Client: The target is DNA polymerase V from Acidobacteriaceae, possibly just one domain: METPLDLTEFLIENKAATFLMRVEGDSMKDAGIHDGDLLVVDRSAKPVNGSVVVVAVNGEYTVKRLRRGPDCVWLDPANPRYQPLRVSVGEDLHVFGVVKHAIHTMR

The starting binder is a nanobody, with both chains numbered sequentially: EVQLVESGGGLVQAGGSLRLSCAASGSTSNVFEMGWYRQAPGKQRVVVASINIFGITKYSNSVKGRFTISRDNAKNTVYLQMNSLKPEDTAVYYCWLDYLLLGDYWGQGTQVTVSS

Folding the sequences together gives this model.
Amino acid sequence: METPLDLTEFLIENKAATFLMRVEGDSMKDAGIHDGDLLVVDRSAKPVNGSVVVVAVNGEYTVKRLRRGPDCVWLDPANPRYQPLRVSVGEDLHVFGVVKHAIHTMR
Amino acid sequence: EVQLVESGGGLVQAGGSLRLSCAASGSTSNVFEMGWYRQAPGKQRVVVASINIFGITKYSNSVKGRFTISRDNAKNTVYLQMNSLKPEDTAVYYCWLDYLLLGDYWGQGTQVTVSS
Repeated sequence: METPLDLTEFLIENKAATFLMRVEGDSMKDAGIHDGDLLVVDRSAKPVNGSVVVVAVNGEYTVKRLRRGPDCVWLDPANPRYQPLRVSVGEDLHVFGVVKHAIHTMR
Repeated sequence: EVQLVESGGGLVQAGGSLRLSCAASGSTSNVFEMGWYRQAPGKQRVVVASINIFGITKYSNSVKGRFTISRDNAKNTVYLQMNSLKPEDTAVYYCWLDYLLLGDYWGQGTQVTVSS
């Protein structure tokens, strides 16, 4: 047994920049993010290609994976029932933070 | 199509202060982060300070406590207040912004020279 784990120190790099949000729906199920999960979201982290992010789409927050295109950014679901969304240069893309952890509560 | 206009560089004695500013114009809706890099003669360009759209700042260890980055959201302008300047701070300072995965934009650079 190693030393006891401090969950705050383990999960949260920057307390002032980190917030928690609850997942609704299943669009990211193939990335291991399930309905009801608690997300640890870090606003200080820079989104990069492949980041899982919280974004605003049509006035609602959703979770997607960023993918760089040649002249656009794709917002990819991790569920084949959903379609990628293309965001072109000049369109508003409001990233609210990078998802660092998903916490699944066992029943 | 983002344009950066820098100002505030110059010559200053050690212990003095300068304030750099950088105004961003054009398509700024997806700018995530702005900041400053510097390049001393014969050295790599390195980060000095940055501030993101949420107001979260980062500083290199060499400037922490002496430099302050701030942002005026209404003007899309970032400032670098440089206090307690040392000769080691002599460099070309470049304004920089991250346009969310679509590219980095750089200013032309402004010379800062700190004399002993």

Consultant: All structures and binding effects here are computed predictions rather than measurements.

Client: The first trial makes S29R and N30T in the binder's CDR1. S29 grazes target G90, E91 and D92, while N30 rests on D92 and hydrogen-bonds to the backbone of E91 and L93. What happens?

Consultant: Predicted affinity increases, and both mutations are kept. R29 lies against target G90 and E91, and T30 makes a backbone hydrogen bond to D92, although binder F32 and D98 stop packing against target K46. A long, positive side chain plausibly suits this acidic loop, but the paired change leaves the credit unassigned.

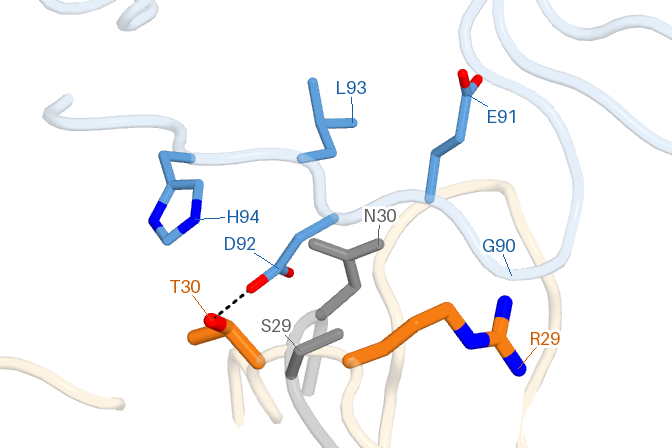
S29R and N30T beside target G90 to H94, with old side chains gray, new ones orange and target residues blue. Throughout, dashed lines are the polar contacts of just the one model drawn; a bond that most other predictions lack is treated as absent in the text.

Client: What about R29S alone, replacing the arginine that lies against target G90 and E91?

Consultant: It ranks far lower, and no reliable binding pose emerges. With T30 present, the arginine evidently matters, probably for its reach and charge. R29 stays.

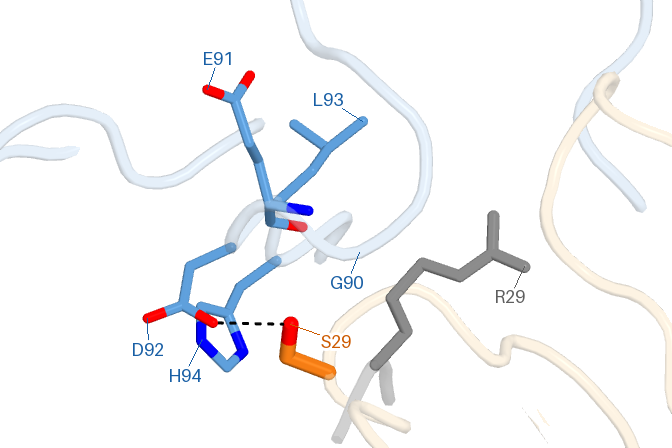
R29S beside target G90 to H94.

Client: Next come T30N and M34I. T30 has that backbone hydrogen bond to target D92, and M34 has no consistent contact.

Consultant: The prediction is essentially unchanged, so neither is adopted. N30 regains its bonds to the target's E91 and L93 backbone, and I34 makes no lasting contact either. Among other shifts, binder R29 gains a salt bridge to target D92. This suggests the first gain owes more to arginine than to threonine.

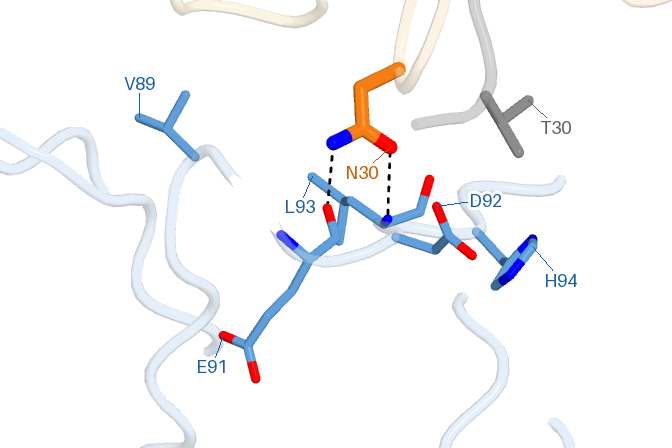
T30N near target V89 and E91 to H94.

Client: In CDR3, how do D98Y and Y99H fare? D98 forms a salt bridge with target K46, while Y99 has no stable contact.

Consultant: The pair comes out ahead in the prediction and joins the best design so far. Y98 packs against target K46 and P47 and hydrogen-bonds to R68 and the P47 backbone; H99 only brushes R68. Binder R29 gains a salt bridge to target D92, while binder L101 and L102 lose some packing. Tyrosine's ring and hydroxyl may outweigh the lost charge pair, though histidine could contribute.

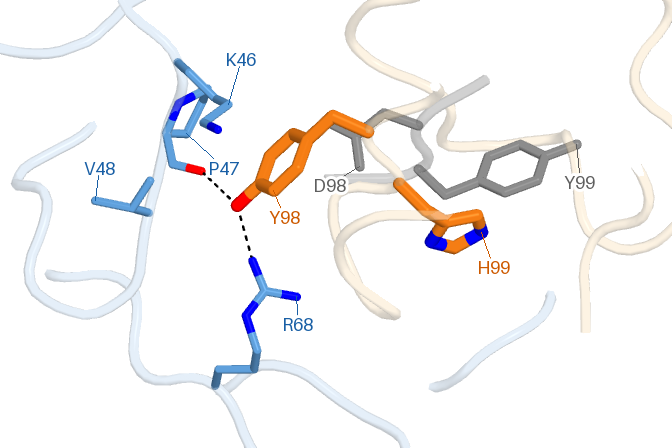
D98Y and Y99H with target K46, P47, V48 and R68.

Client: Then Y98E with D104F? Y98 holds target K46, P47 and R68, and D104 only skims K46.

Consultant: This is a much poorer predicted binder, with no dependable pose, and it is dropped. Glutamate's charge might seem suited to these basic residues, but it lacks the ring's broad surface. F104 may share the blame.

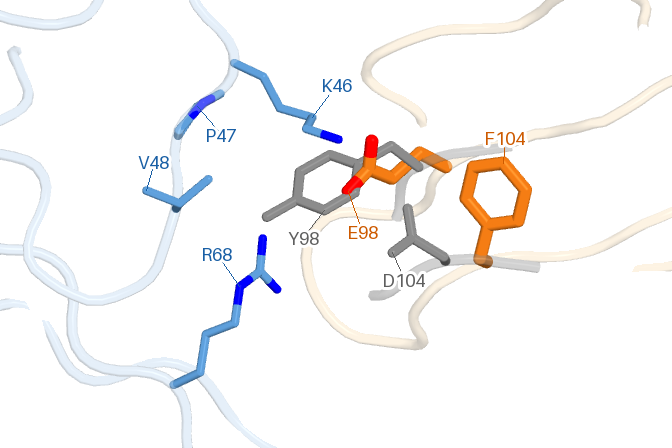
Y98E and D104F with target K46, P47, V48 and R68.

Client: Consider L101I in CDR3. The leucine makes a backbone hydrogen bond to target R68 and touches V73, V87, S88, V89 and L93.

Consultant: It is predicted to stabilize the complex and is carried forward. I101 keeps the R68 bond and contacts with V73, V87 and V89, adding C72 while leaving S88 and L93. Isoleucine branches closer to the backbone, which may fit this hydrophobic patch better.

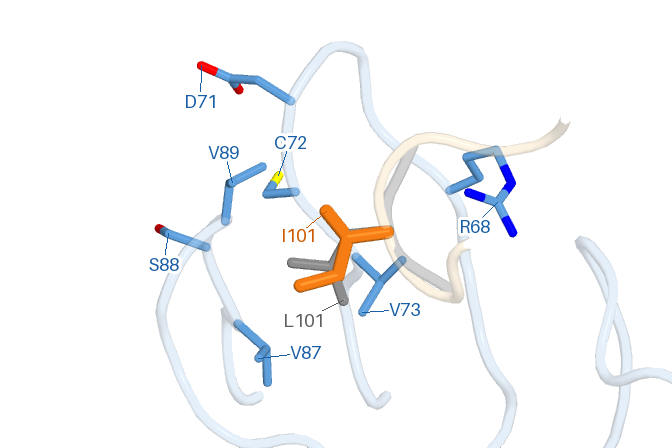
L101I among target R68, D71 to V73 and V87 to V89.

Client: What of F32D in CDR1 and F54W in CDR2? F32 covers target A45, K46 and P47, and F54 leans on R43 and F96.

Consultant: Predicted affinity decreases sharply, so both are discarded. D32 retains only P47, whereas W54 keeps both partners. Replacing an aromatic surface with a small, charged group is the likelier cause, but the bulkier tryptophan cannot be cleared.

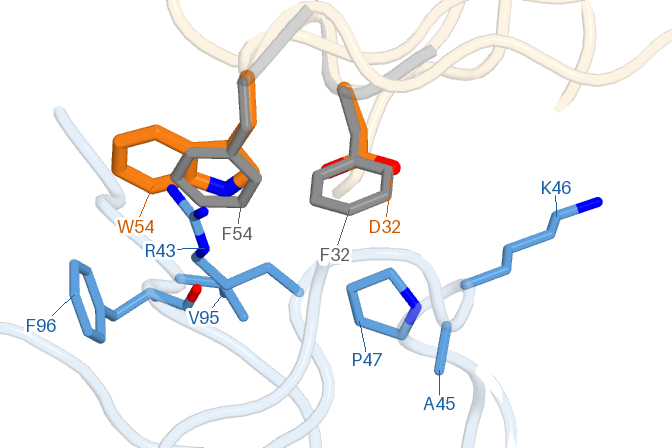
F32D and F54W with target R43, A45 to P47, V95 and F96.

Client: And Y98N alone, at the tyrosine linking target K46, P47 and R68?

Consultant: It falls far behind in the prediction, so Y98 remains. N98 touches only K46, with both hydrogen bonds gone. Asparagine is polar, but probably too short to span the site.

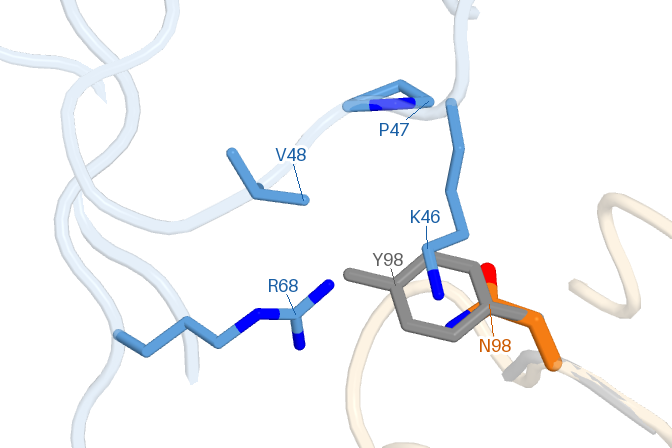
Y98N with target K46, P47, V48 and R68.

Client: How does F32W do, replacing the ring on target A45, K46 and P47?

Consultant: It ranks about level, and F32 is retained. W32 keeps K46 and P47 and trades A45 for V95. Either ring seems able to cover this surface, with no evident reward for extra size.

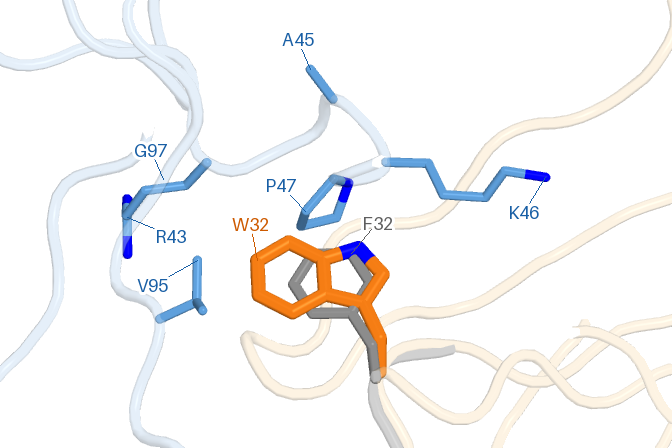
F32W with target R43, A45 to P47, V95 and G97.

Client: Suppose the mutation is Y98L, where tyrosine packs on target K46 and P47 and bonds to P47 and R68.

Consultant: Predicted affinity decreases, though less than with asparagine, and leucine is not kept. L98 contacts only K46, and binder F32 loses target A45 and K46. Hydrophobic bulk may partly substitute for the ring, but it cannot supply tyrosine's hydrogen bonds.

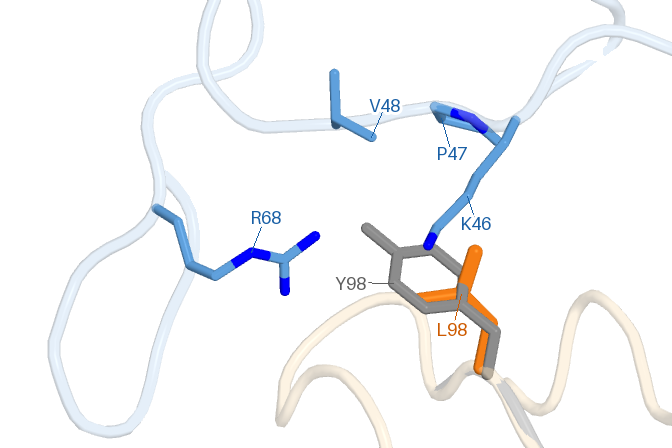
Y98L with target K46, P47, V48 and R68.

Client: Now T30V and G103A. T30 currently rests against target D92 and L93, and G103, in CDR3, is only just in reach of R68.

Consultant: The ranking hardly moves, and the best design so far stands. Both new residues keep those contacts, although binder R29 loses its hydrogen bond to target G90 and its salt bridge to D92. Valine resembles threonine in shape, so the hydroxyl appears dispensable. The contacts don't explain why R29's losses cost so little.

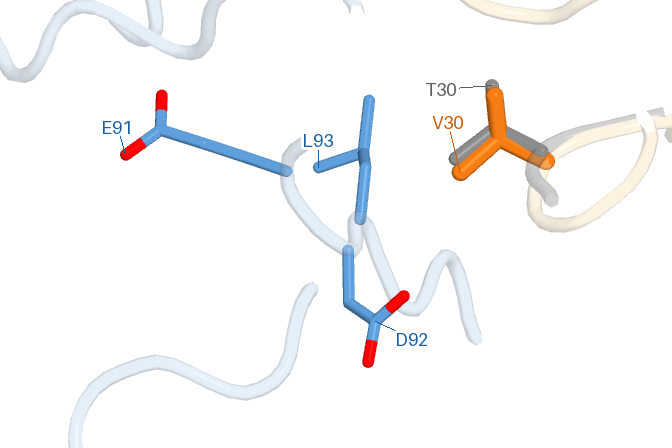
T30V beside target E91, D92 and L93.

Client: What about S27M in CDR1 with N52S in CDR2? S27 grazes target V89, and N52 hydrogen-bonds to the R43 backbone.

Consultant: Together they are predicted to destabilize the complex greatly and are left out. M27 packs against V89, but S52 has no persistent contact. Binder I56 also loses target A17, and binder I101 loses target V87. Serine may be too short to reach R43, though neither mutation is isolated.

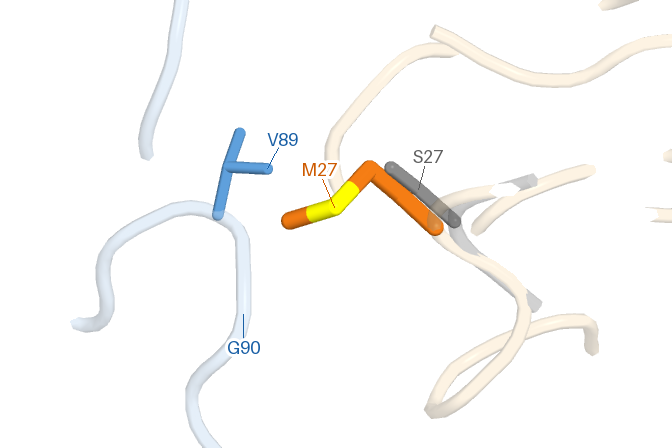
S27M beside target V89 and G90.

Client: How about Y98K, exchanging the residue that meets target K46, P47 and R68?

Consultant: It ranks far lower and gives no trustworthy pose, so tyrosine stays. Besides removing the ring, lysine would put a positive charge near K46 and R68, which probably repel it.

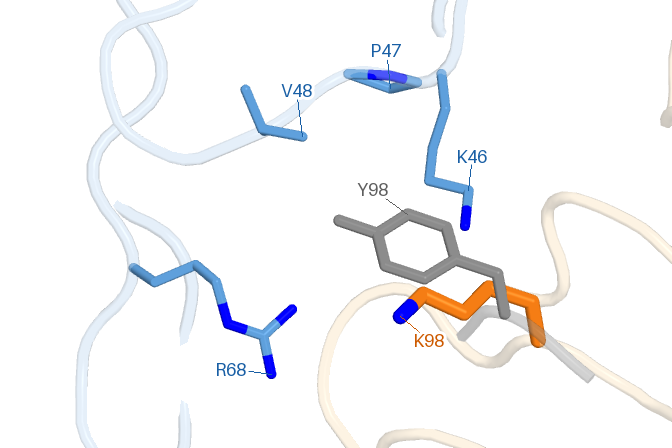
Y98K with target K46, P47, V48 and R68.

Client: Take N52T with L100A. N52 bonds to the target's R43 backbone; L100, in CDR3, sits against P47, L93 and V95 and makes a backbone hydrogen bond to R68.

Consultant: The result is a far poorer predicted binder without a credible pose, and it is set aside. Alanine would leave much of that hydrophobic patch uncovered, and threonine may miss the R43 bond. Either could be responsible.

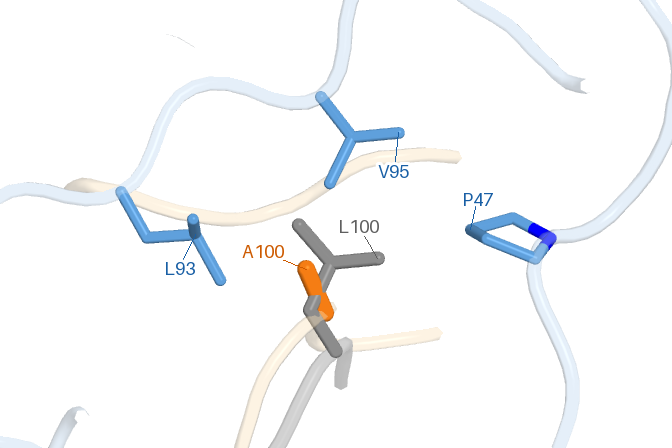
L100A with target P47, L93 and V95.

Client: And I56L with L100Y? I56, in CDR2, touches target A17, R43 and S44, while L100 engages P47, L93, V95 and R68.

Consultant: They come out far behind in the prediction and are not adopted. Both new residues keep the same partners, and binder R29 merely loses its packing against target D92. The contacts don't explain so large a drop; crowding by tyrosine or a poorer leucine fit is possible.

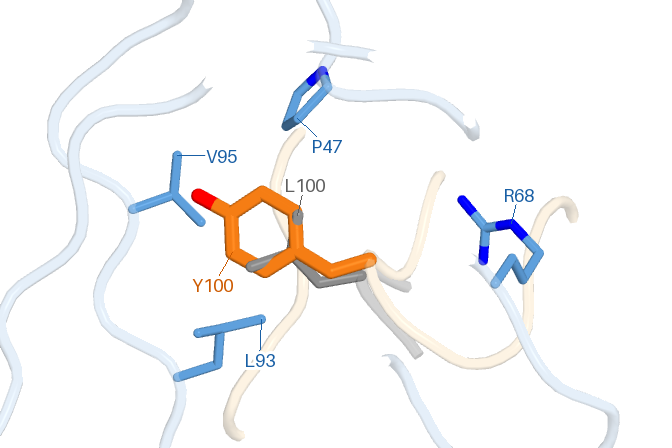
L100Y with target P47, R68, L93 and V95.

Client: What follows from R29S with I101P? R29 hydrogen-bonds to the target's G90 backbone and packs and pairs with D92. I101 has its backbone bond to R68 and touches C72, V73, V87 and V89.

Consultant: Predicted affinity decreases steeply, and neither is kept. S29 only brushes G90, P101 loses V87 and the R68 bond, and binder Y98 stops packing against target P47. Proline has no backbone NH to donate, which probably compounds the loss of arginine.

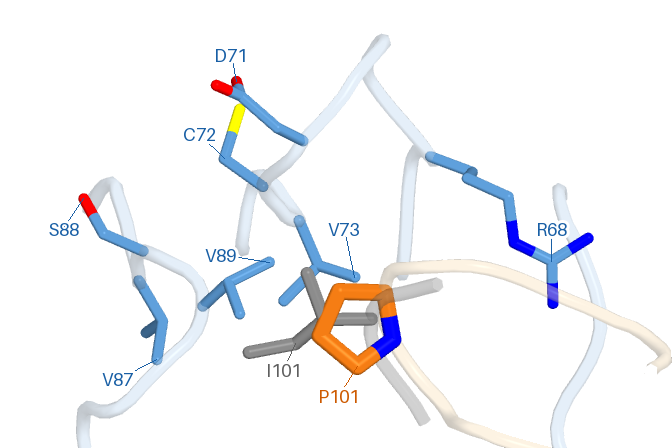
I101P among target R68, D71 to V73 and V87 to V89.

Client: And R29S with I101L, starting from those same contacts, arginine at target G90 and D92 and isoleucine at R68 and the hydrophobic patch?

Consultant: This ranks lower, though less severely, so R29 and I101 remain. S29 skims E91 and D92. L101 keeps the R68 bond and trades C72 for S88 and L93. Since both trials share S29, the comparison favors leucine over proline, plausibly because that backbone bond survives.

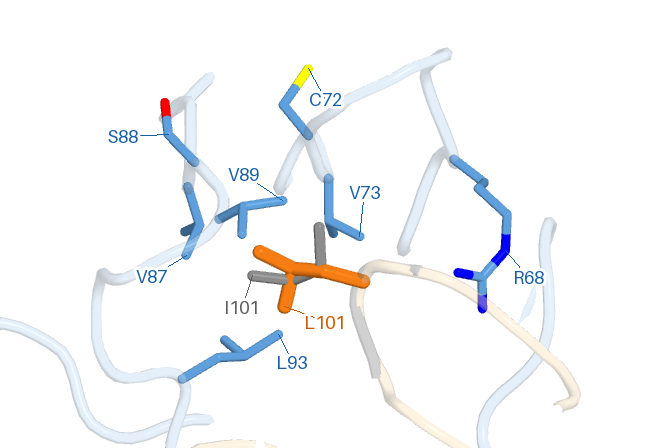
I101L among target R68, C72, V73, V87 to V89 and L93.

Client: What does G103N do, where glycine scarcely meets target R68?

Consultant: Predicted affinity holds steady, and glycine stays. N103 also just grazes R68, suggesting a peripheral position with room for a side chain.

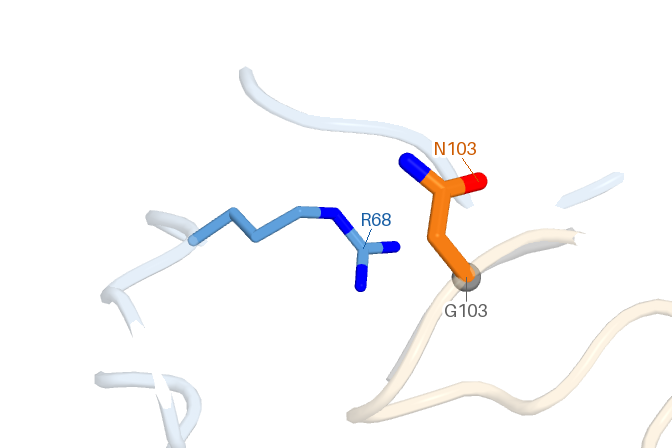
G103N near target R68.

Client: And S27N, where serine lightly touches target V89?

Consultant: It makes no appreciable difference to the prediction and is not taken up. N27 packs against V89, but a polar amide probably gains little from a nonpolar neighbor.

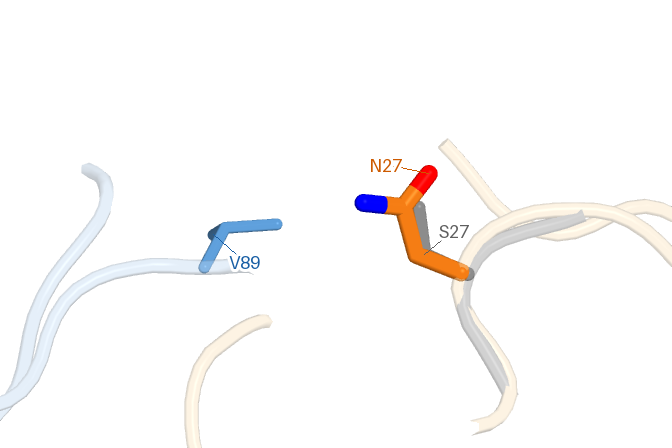
S27N beside target V89.

Client: Which design is best overall?

Consultant: The one carrying S29R, N30T, D98Y, Y99H and L101I. It ranks far higher than the start and has a confidently predicted interface: EVQLVESGGGLVQAGGSLRLSCAASGSTRTVFEMGWYRQAPGKQRVVVASINIFGITKYSNSVKGRFTISRDNAKNTVYLQMNSLKPEDTAVYYCWLYHLILGDYWGQGTQVTVSS

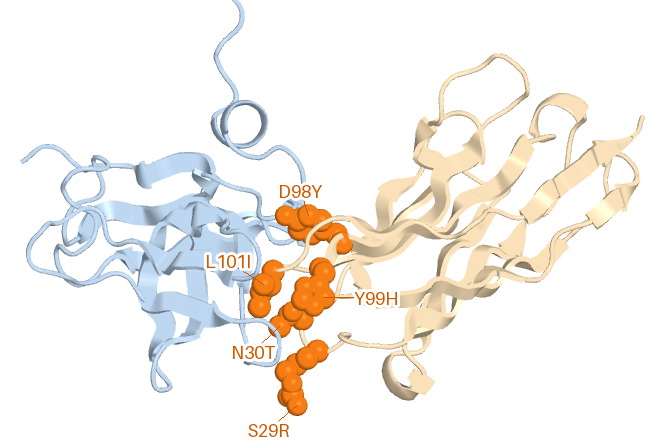
The whole final complex, with the target pale blue, the binder pale orange and side chains that differ from the start as orange spheres.

Client: So what does this target want from a binder?

Consultant: The predictions favor arginine at binder position 29, facing the target's acidic loop around D92, and tyrosine at 98, combining packing and hydrogen bonds across target K46, P47 and R68. They favor isoleucine at 101 for the target's hydrophobic patch around V73, with its backbone free to bond to R68.

An aromatic ring at binder position 32 and leucine at 100 appear to suit the surface around target P47. Binder N52, F54, I56 and K58 hold the region around target R43 and S44, although K58 is untested and the evidence for the others, as for L100, comes from paired mutations. Binder positions 27, 30 and 103 tolerate modest changes.

In the binder, the predictions argue against serine at 29, proline at 101, and short, aliphatic or charged replacements for Y98. Less certainly, they discourage aspartate at 32, shortening N52, and either shrinking or enlarging L100.